# Shaping a nanobody against a Fur family regulator

The starting design is a 118-residue nanobody that the model cannot place with confidence on its target, a Fur family transcriptional regulator from Siphonobacter. All structures and binding effects described here are computed, not measured.

Target sequence, possibly one domain of the protein: MHSINHRIDAYCMERGIRKSIKRNQVATVLERIHESMDAEQVWLLLKKNHFQISIGAVYQALNWLVEHGFVEKQIQSDRKFIYQLSSSELNTSSVSGNEHSL

Starting binder: QVQLVEYGGGSVQAGGYLRLSCVASGSTFSIYVFGWYRQAPGKERELVASISTGGRTKYADSVKGRFTISRDNAKNTVYLQMNSLKPEDTAVYYCAALNIYDLTKEYWGQGTQVTVSS

The two are predicted to dock like this:
């Protein structure tokens, strides 16, 4: 029913954590694309969607999202990490509109 | 801008099967994530299945093991194979598309009715 950004914002408000536009942008890419991606792939998609974000900020956002349970991190066979929304976040379906994911 | 048209809806008895098709035109098919949604009368529209540009699929718990989403890039078509149909699957089914380079816009077909009778 609710987008990942709505859930992250509610989470942050409950805990007194300051919101981050960059963190929300990273989460949106993972939600809308439905892919496991490494950090460089996330960064390139954000750039292609006209977001101003450094690769370092992408890593910081991904690390925060993993720490707080929104994103899962896996090791690839070549010692790269890939990222995707956690299983609980993937089960949160939405209907059309900006608050709902595809 | 992509245009989507659904085909393959109809009436079937419980335990039966249907295959829905969503034909896309007017844009490059391969850059879209596609999804099938459904809406029963008086209920909110819900995601049934989605398929990424790379072919990664996701399913609602209520249809896992019974429905299969697929895409054929050569035919610009997304399919939903629906097996072991139940009356609870009765709904209008919509195809939706998201351009990975414009995440602010979703495109929708007009929908196709699926009716499953006991």
């Amino acid at each position: 029913m609710h987008s990942i950004n709505h859930r992250i914002d509610a989470y942050c408000m409950e805990r007194g954590i300051r919101k981050s536009i960059k963190r929300n942008q990273v989460a949106t890419v993972l939600e809308r694309i439905h892919e496991s991606m490494d950090a460089e792939q996330v960064w390139l998609l954000l750039k292609k969607n006209h977001f101003q974000i450094s690769i370092g900020a992408v890593y910081q956002a991904l690390n925060w999202l993993v720490e707080h349970g929104f994103v899962e991190k896996q090791i690839q066979s070549d010692r790269k990490f890939i990222y995707q929304l956690s299983s609980s976040e993937l089960n949160t379906s939405s209907v059309s509109g900006n608050e709902h994911s595809l | 801008q992509v245009q989507l048209v659904e085909y393959g809806g109809g009436s079937v008895q419980a335990g039966g099967y249907l295959r829905l098709s969503c034909v896309a035109s007017g844009s490059t098919f391969s850059i879209y994530v596609f999804g099938w949604y459904r809406q029963a009368p008086g209920k909110e529209r819900e995601l049934v299945a989605s398929i990424s540009t790379g072919g990664r699929t996701k399913y609602a718990d209520s249809v896992k093991g019974r429905f299969t989403i697929s895409r054929d890039n050569a035919k610009n078509t997304v399919y939903l194979q629906m097996n072991s149909l139940k009356p609870e699957d009765t709904a209008v089914y919509y195809c939706a598309a998201l351009n990975i380079y414009d995440l602010t816009k979703e495109y929708w077909g007009q929908g196709t009715q699926v009716t499953v009778s006991s």

Numbering runs sequentially along each chain, with no antibody scheme. Residues belong to the binder unless marked as the target's. Each step mutates the parent, the best design so far, and is compared with it.

## The CDR2 and CDR3 binding loops

Problem 1. What does S50V + S52G + D102E do to predicted affinity?

Solution. It raises it, and this design becomes the parent. A confident pose emerges: in CDR2, V50 rests against target H34 while G52 grazes target I33 and E35. In CDR3, E102 makes a backbone hydrogen bond to target N49. Valine may offer the histidine ring a better nonpolar surface than serine, but no mutation can be credited separately.

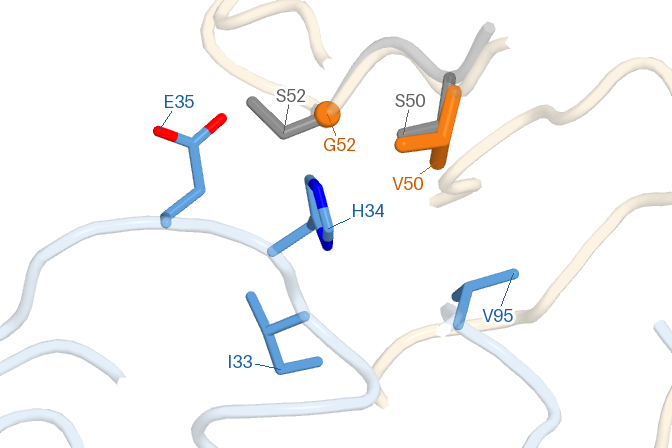
S50V and S52G near target I33, H34 and E35, with old side chains gray, new ones orange and target residues blue. Throughout, dashed lines are the polar contacts of just the one model drawn; some don't hold up in repeat predictions, and the text doesn't count them.

Problem 2. In the model, does E106F tighten or loosen the complex?

Solution. Neither to any real degree, so the parent stays. E106 forms a salt bridge with target R32 and lies against target L102, whereas F106 meets target H100. Elsewhere, L103 gains contact with target V29, and Y37 loses its packing and hydrogen bond with target L102. The gains and losses plausibly cancel.

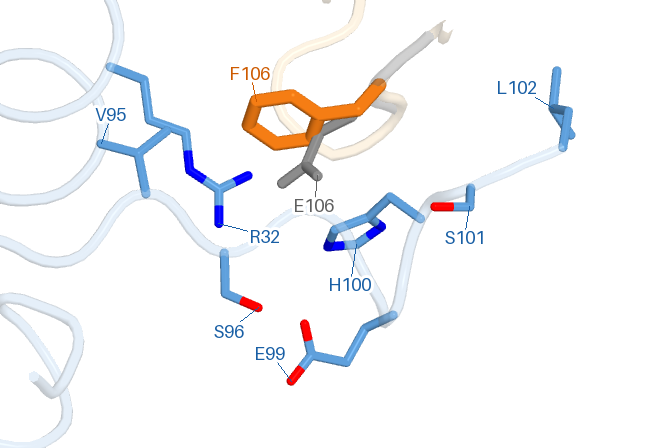
E106F with target R32, H100 and L102.

## CDR2 and the target's loops

Problem 3. Good or bad for predicted binding: G52S?

Solution. Very good, and the restored serine carries forward. Where glycine only skims target I33 and E35, S52 nestles against target H34 and E35 and hydrogen-bonds to the latter. A small hydroxyl side chain seems well matched to this polar loop. This suggests that the first step succeeds despite its glycine.

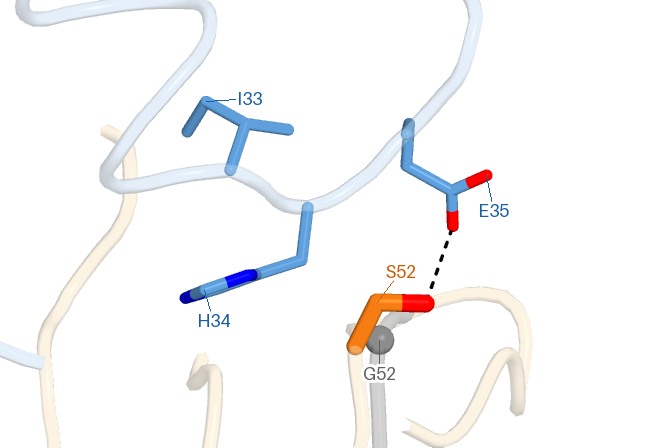
G52S beside target I33, H34 and E35.

Problem 4. Does K58L strengthen the binder's modelled hold on the target?

Solution. No, predicted binding gets much weaker, and K58 stays. Lysine lies against target L90, while leucine only brushes target L90 and H34. Lysine's long, flexible chain may reach a surface that the shorter, branched leucine cannot, even though leucine is more hydrophobic.

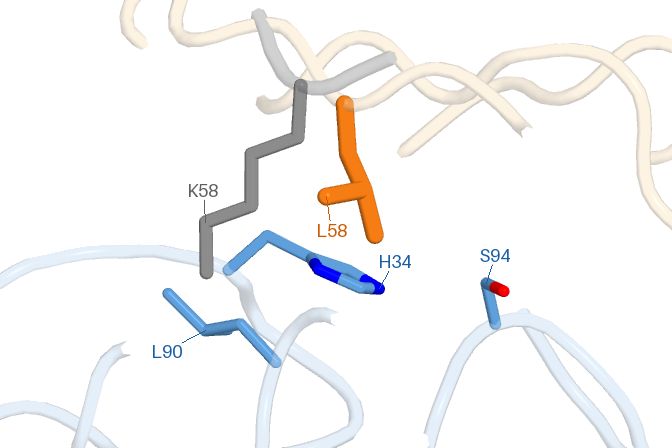
K58L with target H34, L90 and S94.

Problem 5. Should R56L be avoided?

Solution. Yes, predicted binding drops, and the parent keeps R56. Both side chains sit against target E35, so the contacts alone do not explain the loss. A bulky hydrophobic group may simply be a poor neighbour for a carboxylate.

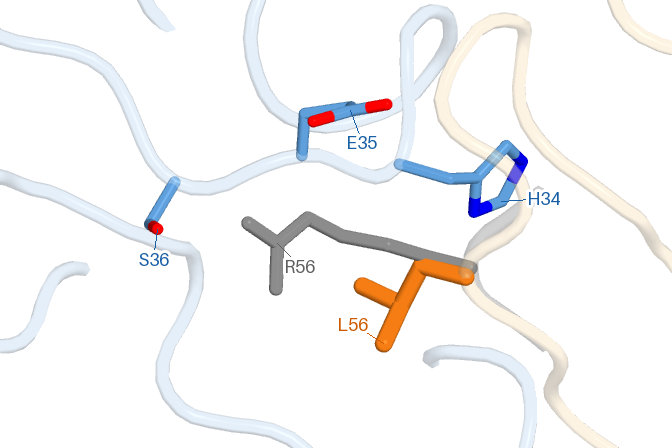
R56L beside target H34, E35 and S36.

## CDR3 and the surrounding interface

Problem 6. What does A97R do to computed affinity?

Solution. It lowers it sharply, so A97 remains. This alanine at the base of CDR3 makes only glancing contact with target L102, and with arginine the binder has no reliable placement. There is probably too little room for a long, charged side chain.

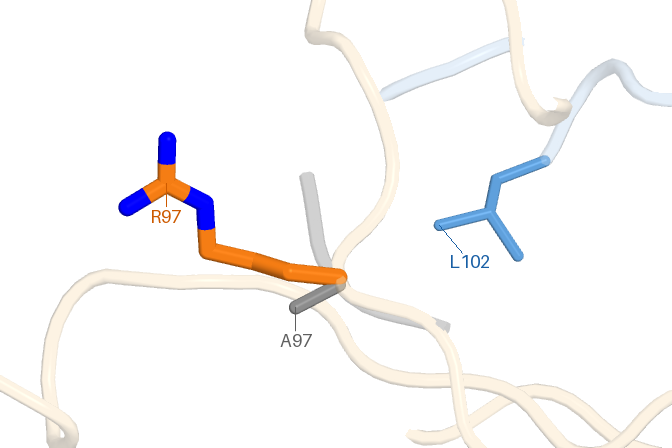
A97R near target L102, with the variant laid onto the parent's pose.

Problem 7. Does G54R + E106Y tighten or loosen the modelled complex?

Solution. It tightens it, and both mutations enter the parent. G54's backbone hydrogen bond to target E35 gives way to R54 packing against that residue. Y106 lies along target R32, replacing glutamate's salt bridge there and its contacts with target S101 and L102. The pose shifts, and Y37 leaves target L102. Arginine may suit the acidic loop, and aromatic rings often pair well with arginine, but neither mutation is tested alone.

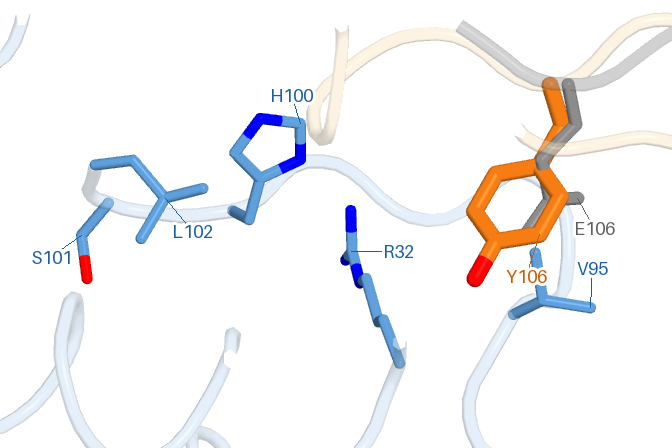
E106Y with target R32, S101 and L102.

Problem 8. Good or bad for predicted binding: Y101F?

Solution. Bad, so Y101 stays. Tyrosine spans L45 and K48 on a target helix, while phenylalanine keeps only target K48. The side chains differ by just a hydroxyl, which appears to extend or orient the ring's contact, although no hydrogen bond is seen for it.

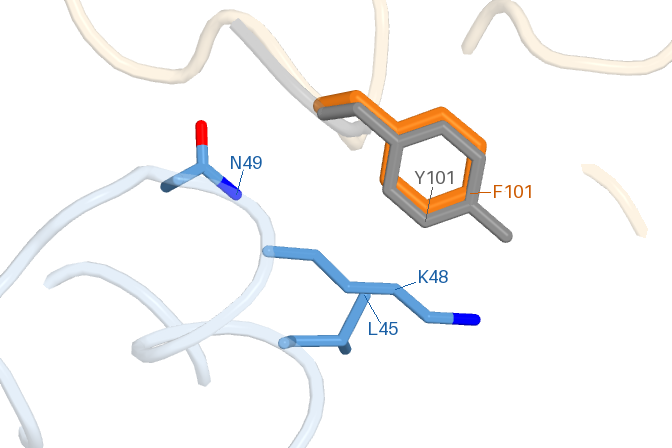
Y101F beside target L45, K48 and N49.

Problem 9. Is Y59L + T104I + Y106W expected to strengthen the binder's hold?

Solution. No, predicted binding weakens, and the parent stands. Position 59 has no steady target contact either way. T104 lightly touches target R32, F51 and L102, whereas I104 settles on target L102. W106 meets target V95 in place of target R32. Leaving that arginine may be the cost, though the other mutations could contribute.

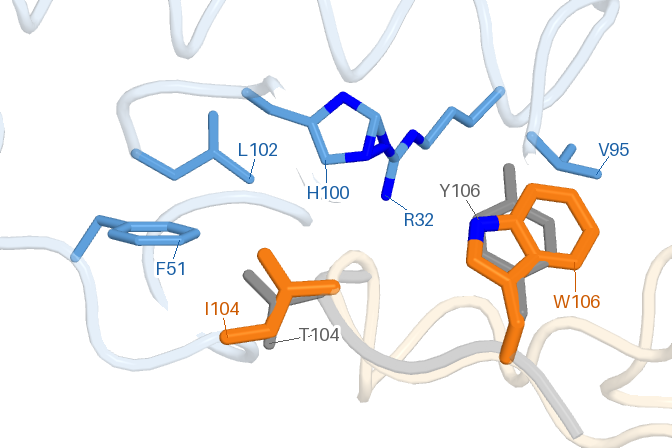
T104I and Y106W with target R32, F51, V95 and L102.

Problem 10. Should Y101I + L103Y + Y106W be avoided?

Solution. Yes, predicted binding falls steeply, and none is kept. In the parent, L103 fits against target I33 and N49 and makes backbone hydrogen bonds to target R32 and N49, while Y101 and Y106 lean on the target's helices. The variant finds no dependable pose. A larger ring at 103 might disturb those backbone bonds, but its effect is not isolated.

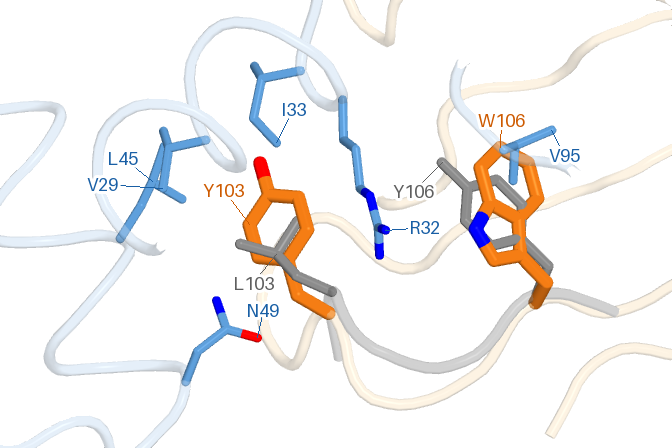
L103Y and Y106W overlaid on the parent's pose near target R32, I33, N49 and V95.

## Around target H34 and E35

Problem 11. What does R56A do to predicted affinity?

Solution. Nothing meaningful, and the parent is retained. R56 now lies against target E35 and hydrogen-bonds to target Q84, while alanine scarcely reaches target H34 and E35. R54 gains a backbone hydrogen bond to target E35, which may compensate. Arginine thus looks dispensable here, although leucine fares worse in an earlier parent.

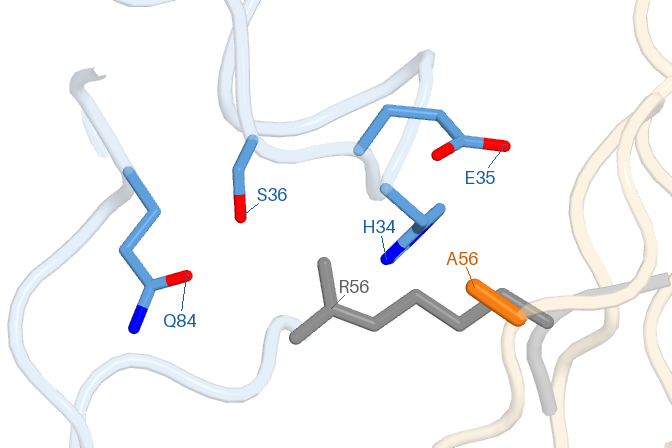
R56A with target H34, E35 and Q84.

Problem 12. In the model, does V50Y tighten or loosen the complex?

Solution. It loosens it, so V50 stays. Tyrosine keeps valine's contact with target H34, adds packing against target R32 and hydrogen-bonds to that arginine's backbone. But the pose shifts: R56, T57 and K58 engage target H34, and Y106 loses target R32. The larger ring seems to force a less favorable arrangement despite the new contacts.

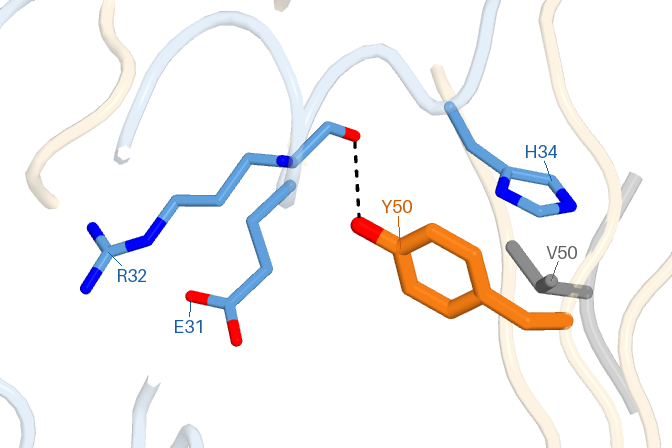
V50Y beside target E31, R32 and H34.

## Across the CDR loops

Problem 13. Good or bad for predicted binding: V33P + V50S + T104N?

Solution. Very bad, and the parent is unchanged. V33 in CDR1 and V50 normally cover target I33 and H34, respectively, with T104 at the interface's edge. The variant cannot be placed with confidence. Losing the valines' nonpolar packing is a plausible cause, and proline may also distort the backbone.

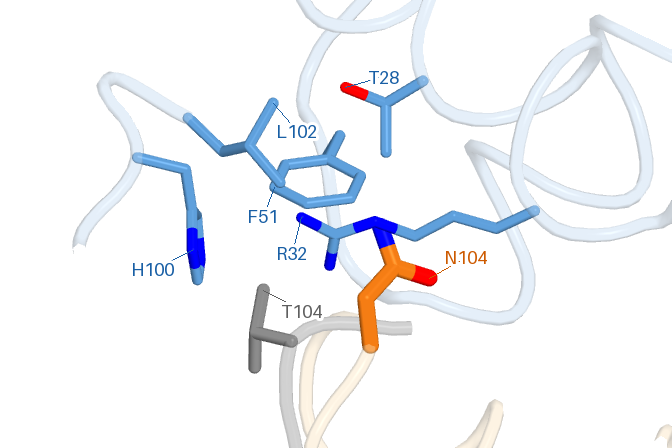
T104N superimposed on the parent's pose near target R32, F51 and L102.

Problem 14. Does R56H + Y101D + T104L strengthen the modelled interaction?

Solution. No, it becomes far weaker, and the mutations are dropped. H56 still contacts target E35 and hydrogen-bonds there instead of to target Q84. L104 exchanges threonine's light contacts for packing with target L102. D101 merely grazes target K48 and N49, giving up tyrosine's seat on target L45 and K48. That loss may matter most, since even phenylalanine falls short there.

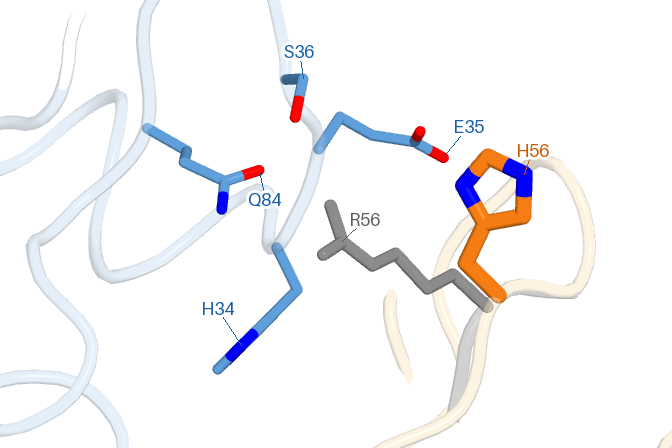
R56H with target H34, E35 and Q84.

Problem 15. Should S52G + Y59I + Y101W be avoided?

Solution. Yes, computed binding drops greatly, so the parent stays. W101 preserves contact with target L45 and K48, and position 59 still has no steady partner. G52 loses serine's close packing and its hydrogen bond to target E35, and R56 loses its bond to target Q84. T53 and R54 gain backbone hydrogen bonds to target E35, and R54 adds a salt bridge, yet these do not make up the difference. Step 3 makes the missing serine the leading suspect.

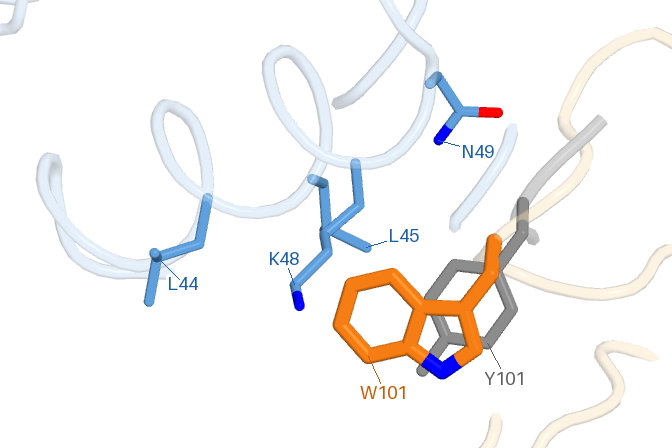
Y101W beside target L45, K48 and N49.

Problem 16. What does S52R + R54Q do to predicted affinity?

Solution. It lowers it greatly, and neither is kept. S52 and R54 both press against target E35 in the parent, but the variant has no well-defined pose. Arginine may be too large for serine's niche, while glutamine removes the positive charge at 54.

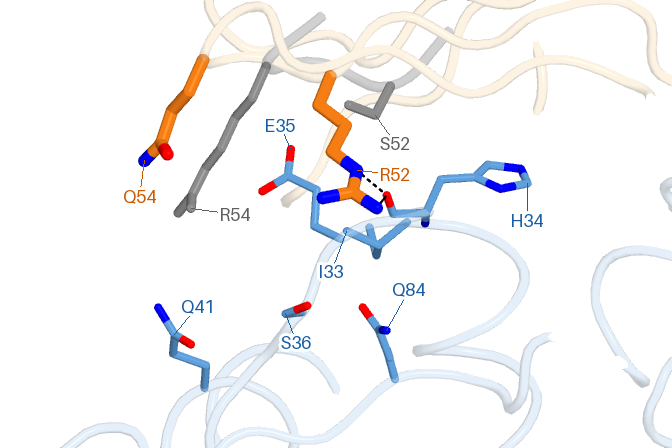
S52R and R54Q laid onto the parent's pose near target H34, E35 and S36.

Problem 17. Does V33N + Y101F + Y106D tighten or loosen the modelled complex?

Solution. It loosens it severely, and the parent stands. No trustworthy pose remains. Asparagine puts a polar group where valine meets target I33, aspartate removes the ring beside target R32, and Y101F is already unfavorable alone. The effects may add up, but their shares are unknown.

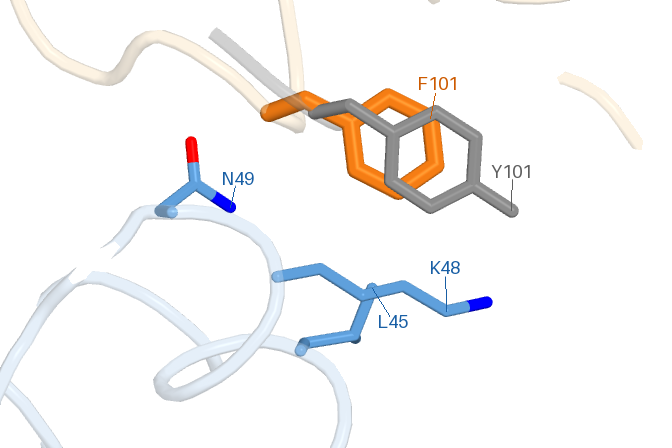
Y101F with target L45, K48 and N49.

## The whole interface

The best design comes from step 7. It carries S50V + G54R + D102E + E106Y, has a confidently modelled interface, and is predicted to bind far better than the start.

Final binder: QVQLVEYGGGSVQAGGYLRLSCVASGSTFSIYVFGWYRQAPGKERELVAVISTRGRTKYADSVKGRFTISRDNAKNTVYLQMNSLKPEDTAVYYCAALNIYELTKYYWGQGTQVTVSS

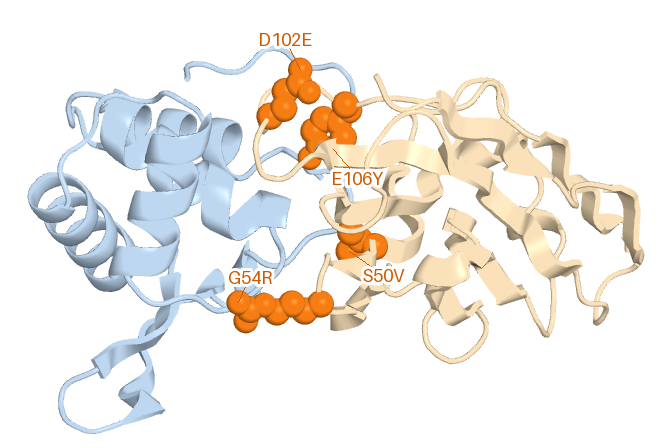
The final complex, with the target pale blue, the binder pale orange and side chains that differ from the start as orange spheres.

At the target's H34–E35 loop, the predictions favor compact side chains: valine at 50 and, most clearly, a hydrogen-bonding serine at 52. They also prefer lysine to leucine at 58, beside target L90. Position 56 accepts arginine or alanine.

Along the target's helices, they favor tyrosine at 101 against target L45 and K48. Nonpolar V33, I100 and L103 gather around target I33, and I100, E102 and L103 make backbone hydrogen bonds to target N49. Y106, which joins L98 on target R32, is favored together with R54 on target E35. Framework residues L47 and A60 meet target T92, and W108 meets target V95, though these positions are untested.

The predictions argue against bulky replacements at 50 and 97, glycine at 52, leucine at 56 or 58, and trimming the tyrosine at 101. They favor side chains that fit the available space, since added contacts alone do not ensure a better design.